# Substitutions in a minibinder against an anti-sigma factor antagonist

The target is an anti-sigma factor antagonist from Bacillaceae.

Target sequence: MEEFVKVTKKRDGNVCTIYIDGFLDYSTIDPFTEEIISIEESVQQVIIDCSELEFIDSTGIGAIINLLHVSREKKFQIQLDGMNEAVKDLFQTIGLFEIMKSFNEGGN

Starting binder: SRGKVIQYKKEMRELIEKLKELKKIASPAVKKVIDEEIEVLQKAIASGDSAAKLKKILNKNQNFFEVLVARVAKENQ

Here is the predicted structure of the unmutated complex.
């Protein structure tokens, strides 16, 4: 049985927060992808709130990488918040935090 | 279309071969992550998913592969 995902997006001024509740994977990637496409041009910072994110696979991580490329095109900063220990360990193992820092700082 | 399904699954098989080569020089922790990506691609190849779905899966997993290449390169400095 596949788990569901709920993705919501809230805007406060120049900051857009995307909340992910559940599983971000092969079966559930579309709602997250749709929220990336709809990020408005005036947004200066995107926060991905992972506090309810339970699981992420390679497809989900690939979608986060897509968001990094969009951030360069649309010129906003990206921050990940609220990751549980398993997700944080995965992101550390693959070096995702270092890559995100590079995208936010203009590719040092 | 059926031609695009065949092409995307072929590209997924090619990506699996690249992942297997990368795995040879990866740390144990990264090897496990590579195996999990291979499993995702194998499920997609075995699926009856549409060409549009397969393209999305392929593109996202190509993005992840590039991250793994960079990580493995750093591990081997």
């Amino acid at each position: 049985m596949e788990e569901f995902v709920k993705v919501t997006k809230k805007r406060d001024g120049n900051v857009c927060t995307i909340y992910i509740d559940g599983f971000l994977d092969y079966s559930t990637i579309d709602p997250f992808t749709e929220e990336i496409i709809s990020i408005e041009e005036s947004v200066q910072q995107v926060i991905i709130d992972c506090s309810e994110l339970e699981f992420i696979d390679s497809t989900g991580i690939g979608a986060i990488i897509n968001l990094l490329h969009v951030s360069r095109e649309k010129k906003f900063q990206i921050q990940l918040d609220g990751m549980n220990e398993a997700v944080k360990d995965l992101f550390q193992t693959i070096g995702l935090f270092e890559i995100m820092k590079s995208f936010n700082e203009g590719g040092n | 279309s059926r031609g695009k399904v065949i092409q995307y699954k072929k590209e997924m098989r090619e990506l699996i071969e690249k992942l297997k080569e990368l795995k040879k020089i990866a740390s144990p922790a990264v090897k496990k992550v590579i195996d999990e990506e291979i499993e995702v691609l194998q499920k997609a190849i075995a699926s009856g998913d549409s060409a549009a779905k397969l393209k999305k899966i392929l593109n996202k997993n190509q993005n992840f592969f590039e991250v793994l290449v960079a990580r493995v390169a750093k591990e081997n400095q």

Nothing here is measured: structures and effects on binding are all computed.

## Lysine 53 to asparagine

Q: How does lysine 53 to asparagine, in binder helix 3, compare with the starting design?

A: It is expected to reduce affinity greatly. Lys53 lies against target Tyr26 and hydrogen-bonds to its backbone. Asparagine, probably too short, keeps no lasting contact, and binder Ala44 and Asp49 also lose Tyr26.

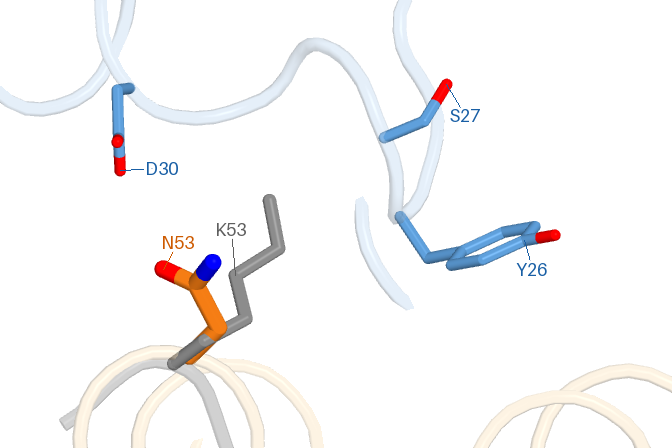
Lysine 53 (gray) to asparagine (orange), with target Tyr26, Ser27 and Asp30 (blue). Dashes in these pictures mark polar contacts in a single prediction; some don't hold up in repeat predictions, and the text doesn't count them.

## Valine 40 to histidine, alanine 44 to valine

Q: What follows from enlarging both helix 2 residues?

A: The modelled interface deteriorates. His40 keeps valine's contact with target Tyr26 but loses target Asp57, while position 44 leaves Tyr26. Either substitution could be responsible.

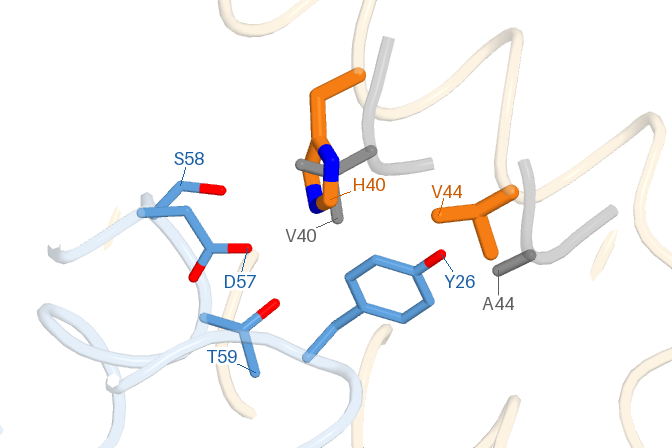
Valine 40 to histidine and alanine 44 to valine, with target Tyr26 and Asp57.

## Arginine 71 to proline

Q: How does proline fare in helix 3?

A: The calculation strongly disfavors it. Arg71 hydrogen-bonds to the backbone of target Thr93 and touches target Ile94. With proline, which lacks that donor and may distort the helix, the binder cannot be placed reliably.

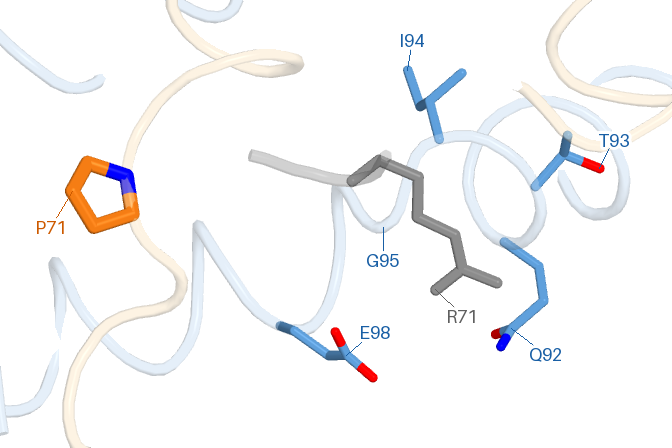
Arginine 71 to proline, overlaid on the earlier pose beside target Thr93 and Ile94.

## Valine 30 to glutamine, phenylalanine 64 to isoleucine

Q: What do these substitutions in helices 2 and 3 do?

A: Predicted affinity falls sharply, and the binder's placement becomes uncertain. Val30 only grazes target Thr93, whereas Phe64 rests against target Ser58, Ile61 and Ile94. Isoleucine may underfill that patch, though its effect is not isolated.

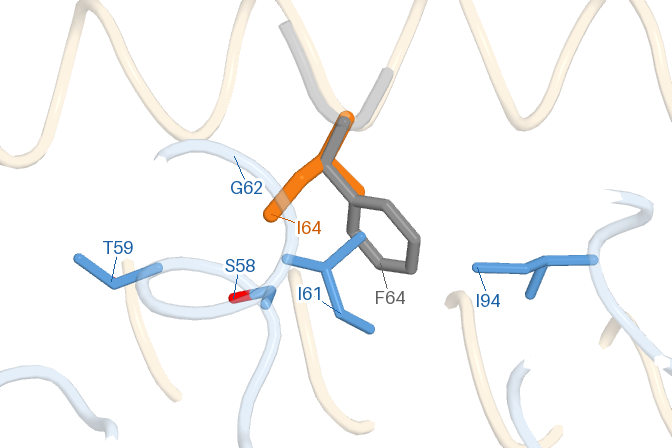
Phenylalanine 64 to isoleucine, overlaid on the earlier pose beside target Ser58, Ile61 and Ile94.

## Valine 33 to threonine, arginine 71 to valine

Q: What happens with a hydroxyl added in helix 2 and a charge removed from helix 3?

A: The pair is heavily disfavored, with no dependable modelled complex. Val33 normally meets target Leu90 and Ile94, a greasy surface that may suit threonine poorly. Valine also cannot supply Arg71's hydrogen bond.

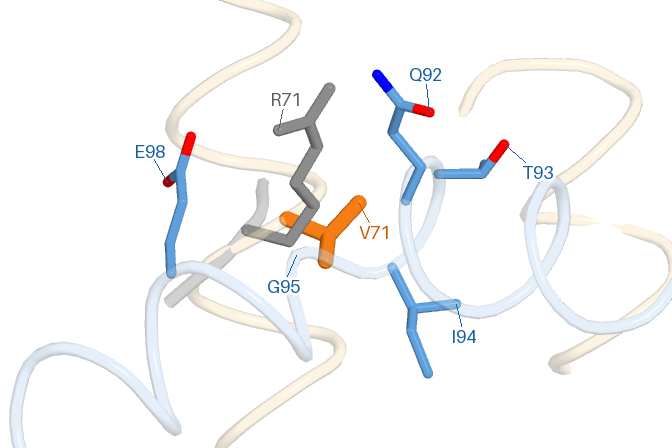
Arginine 71 to valine, with target Thr93, Ile94 and Glu98.

## Valine 30 to serine

Q: What does this helix 2 substitution do on its own?

A: It is expected to reduce affinity markedly, and no clear binding mode emerges. Val30's faint contact with target Thr93 does not explain this; valine may instead support the binder's fold.

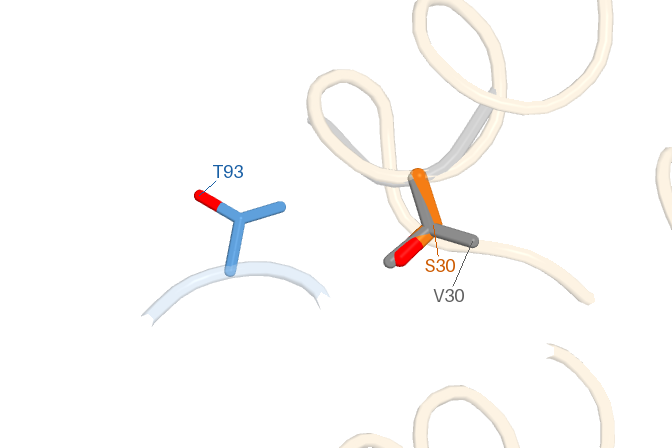
Valine 30 to serine, overlaid on the earlier pose beside target Thr93.

## Alanine 44 to phenylalanine

Q: How does an aromatic ring fare here in helix 2?

A: The modelled interface deteriorates badly. Phe44 still touches target Tyr26, but binder Asp49 loses its hydrogen bond to that residue, and binder Val40 loses target Asp57. Since the Val44 variant also fares poorly, space may be limited.

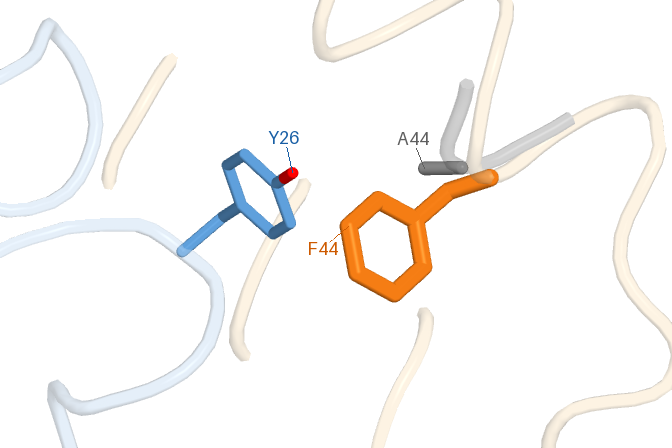
Alanine 44 to phenylalanine, with target Tyr26.

## Arginine 71 to methionine

Q: What does a long, uncharged side chain do at this helix 3 site?

A: Expected affinity drops steeply, leaving no trustworthy placement. Methionine suits helices but, like proline and valine, cannot reproduce the hydrogen bond to target Thr93. Arginine's charged tip therefore probably matters.

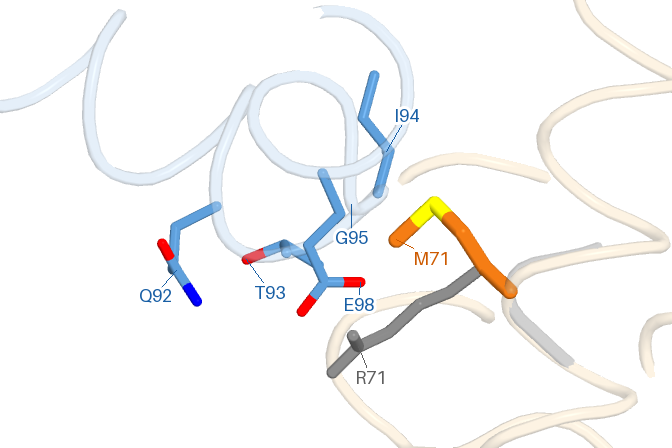
Arginine 71 to methionine, overlaid on the earlier pose beside target Thr93 and Ile94.

## Alanine 29 to valine, leucine 68 to tyrosine

Q: How is added bulk in helices 2 and 3 received?

A: The calculation strongly disfavors it and finds no convincing arrangement. Ala29 merely brushes target Thr93, while Leu68 sits against target Ile94. Either larger residue might crowd this region.

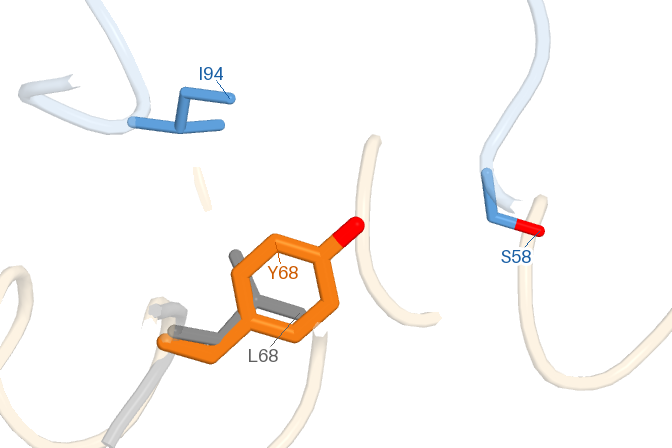
Leucine 68 to tyrosine, overlaid on the earlier pose beside target Ser58 and Ile94.

## Valine 30 to threonine, asparagine 63 to leucine

Q: What if helix 2 gains a polar group and helix 3 loses one?

A: The modelled interface deteriorates greatly, and the binder sits differently. Asn63 touches target Gly62 and Ile65, hydrogen-bonding to the Gly62 backbone. Leu63 instead meets target Asp57, Ser58, Leu90 and Ile94, while Thr30 holds no stable contact. The Ser30 result makes losing Val30 a plausible cause.

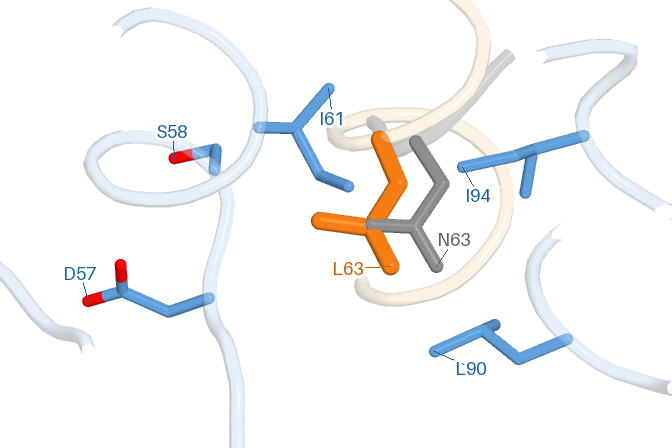
Asparagine 63 to leucine, with the old binder overlaid on the new pose beside target Asp57, Ser58, Leu90 and Ile94.

## Asparagine 61 to threonine, leucine 68 to phenylalanine

Q: What comes of this pair in helix 3?

A: A large loss of affinity is predicted, with the binder's position unresolved. Shorter threonine may miss Asn61's hydrogen bonds to target Ser58 and Thr59. Alternatively, a ring at 68 may fit poorly against target Ile94.

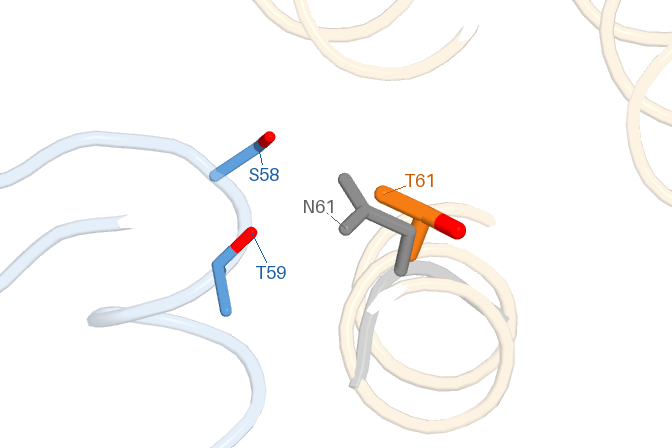
Asparagine 61 to threonine, overlaid on the earlier pose beside target Ser58 and Thr59.

## Lysine 60 to asparagine

Q: How does a shorter, neutral residue fare here in helix 3?

A: It is expected to enhance affinity, and this design replaces the start as the running best. Asn60 retains lysine's contacts with target Thr59, Gly62 and Ala63. It adds a hydrogen bond to the Ala63 backbone, a likely source of the gain.

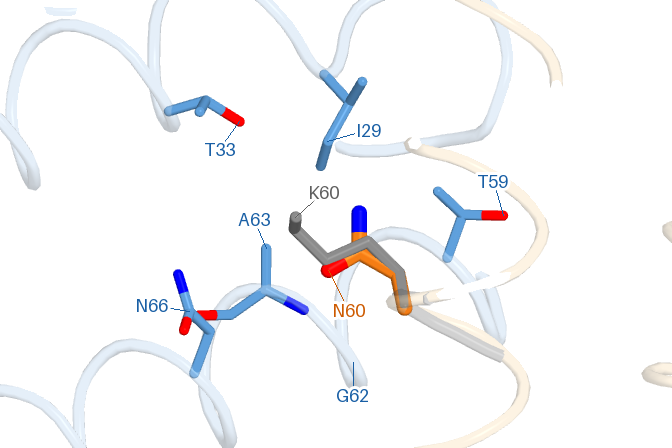
Lysine 60 to asparagine, with target Thr59, Gly62 and Ala63.

## Lysine 56 to isoleucine, asparagine 63 to leucine

Q: With Asn60 in place, what do two hydrophobic substitutions in helix 3 do?

A: The modelled interface improves, and both join the running best. Position 56 trades a salt bridge with target Asp30 for nonpolar contact with target Ile29, while binder Lys53 takes over the bridge. Leu63 gives up target Gly62 and lies against target Ile65 and Asn66. This step isolates neither substitution, but shows that Leu63 is acceptable in a design retaining Val30.

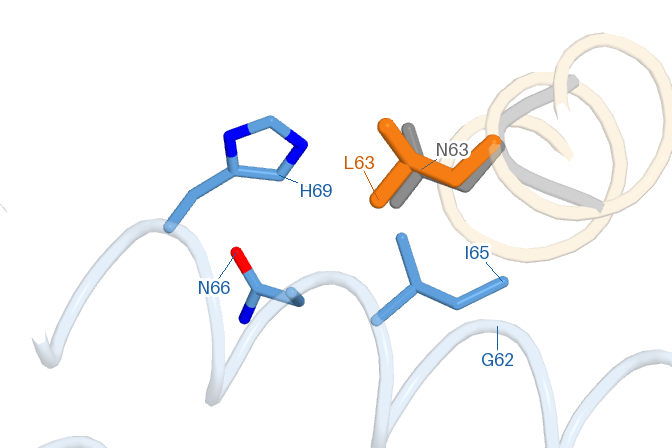
Asparagine 63 to leucine, with target Gly62, Ile65 and Asn66.

## Glutamate 37 to leucine

Q: What does removing this helix 2 charge do?

A: Predicted affinity is about the same, so the running best stands. Both side chains touch target Ser58, suggesting that the charge is dispensable. Elsewhere, binder Ala44, Ser47 and Asp49 gain contact with target Tyr26 as binder Val40 loses it.

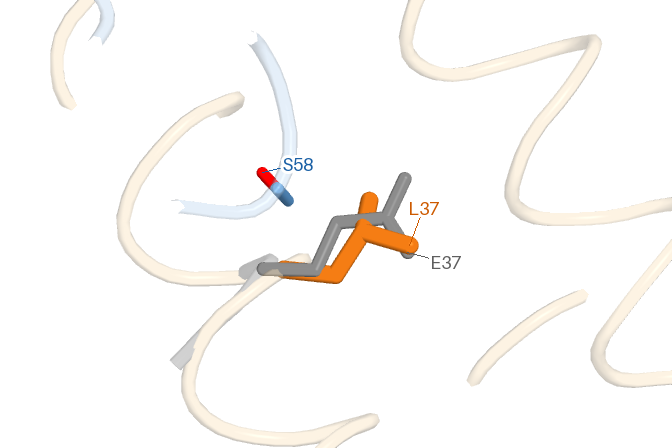
Glutamate 37 to leucine, with target Ser58.

## Asparagine 60 to tyrosine

Q: How does a large aromatic residue compare at this helix 3 site?

A: The calculation has no clear preference, and Asn60 stays. Asparagine by now hydrogen-bonds to the backbone of target Thr59. Tyrosine bonds to target Thr33 instead and reaches target Ile29 and Asn66, but binder Ile56 loses Ile29, perhaps offsetting the gains.

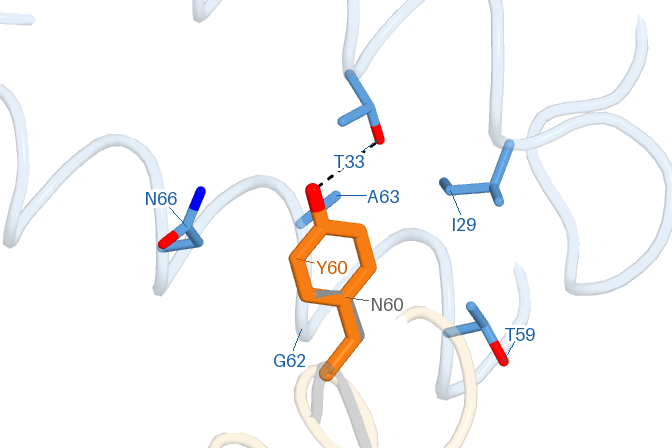
Asparagine 60 to tyrosine, with target Ile29, Thr33, Thr59 and Asn66.

## Isoleucine 57 to tyrosine, leucine 68 to valine

Q: What if one helix 3 residue grows and another shrinks?

A: The pair is expected to reduce affinity and is not kept. Tyr57 preserves contact with target Tyr26, but Val68 loses target Ile94. Binder Lys53 and Ile56 also release target Asp30 and Ile29, respectively, so the cause could lie at either site.

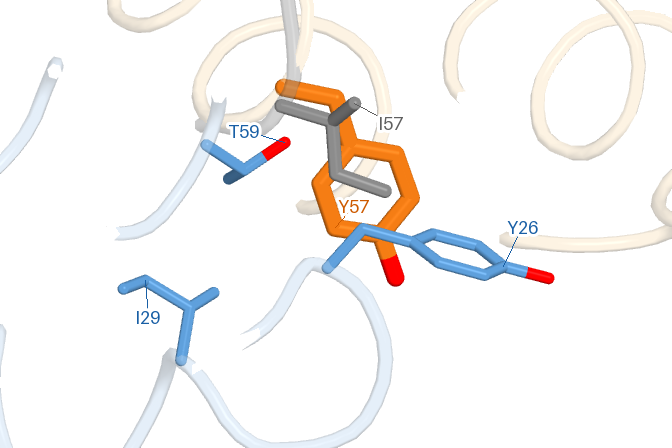
Isoleucine 57 to tyrosine, with target Tyr26, Ile29 and Thr59.

## What this target wants from a binder

The overall best design carries lysine 56 to isoleucine, lysine 60 to asparagine and asparagine 63 to leucine. The calculation favors it strongly over the start and models its interface with confidence.

Final binder: SRGKVIQYKKEMRELIEKLKELKKIASPAVKKVIDEEIEVLQKAIASGDSAAKLKIILNNNQLFFEVLVARVAKENQ

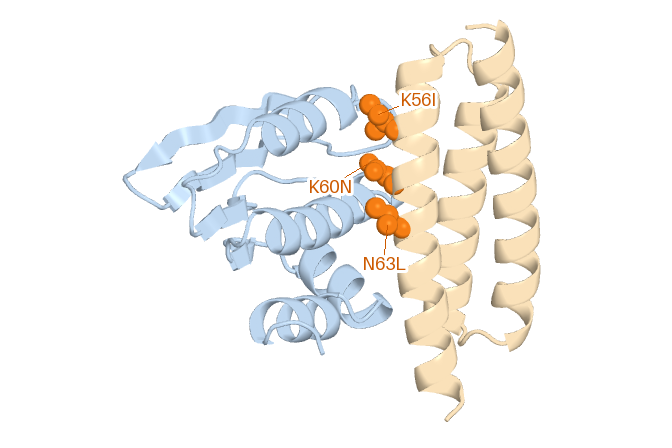
The final complex, with the target pale blue, the binder pale orange and the substituted side chains as orange spheres.

The predictions favor nonpolar side chains at binder Val33, Phe64 and Leu68 around target Ile94, at binder Val40 and Ile57 against target Tyr26, and at binder Leu63 and Val67 beside target Ile65. Binder Ile56 extends this coverage to target Ile29.

Among polar binder residues, they favor Arg71 at the backbone of target Thr93, Asn60 and Asn61 around target Thr59, and a long, positive Lys53 near target Asp30. Binder Lys74 pairs with target Glu98, though its contribution is untested. Binder position 37 tolerates leucine, and position 60 tolerates tyrosine.

The predictions argue against replacing binder Arg71, shortening Lys53, enlarging Ala44 or making Val30 polar. Substitutions at binder positions 29, 33, 40, 57, 61, 64 and 68 are also disfavored, but that evidence comes only from pairs.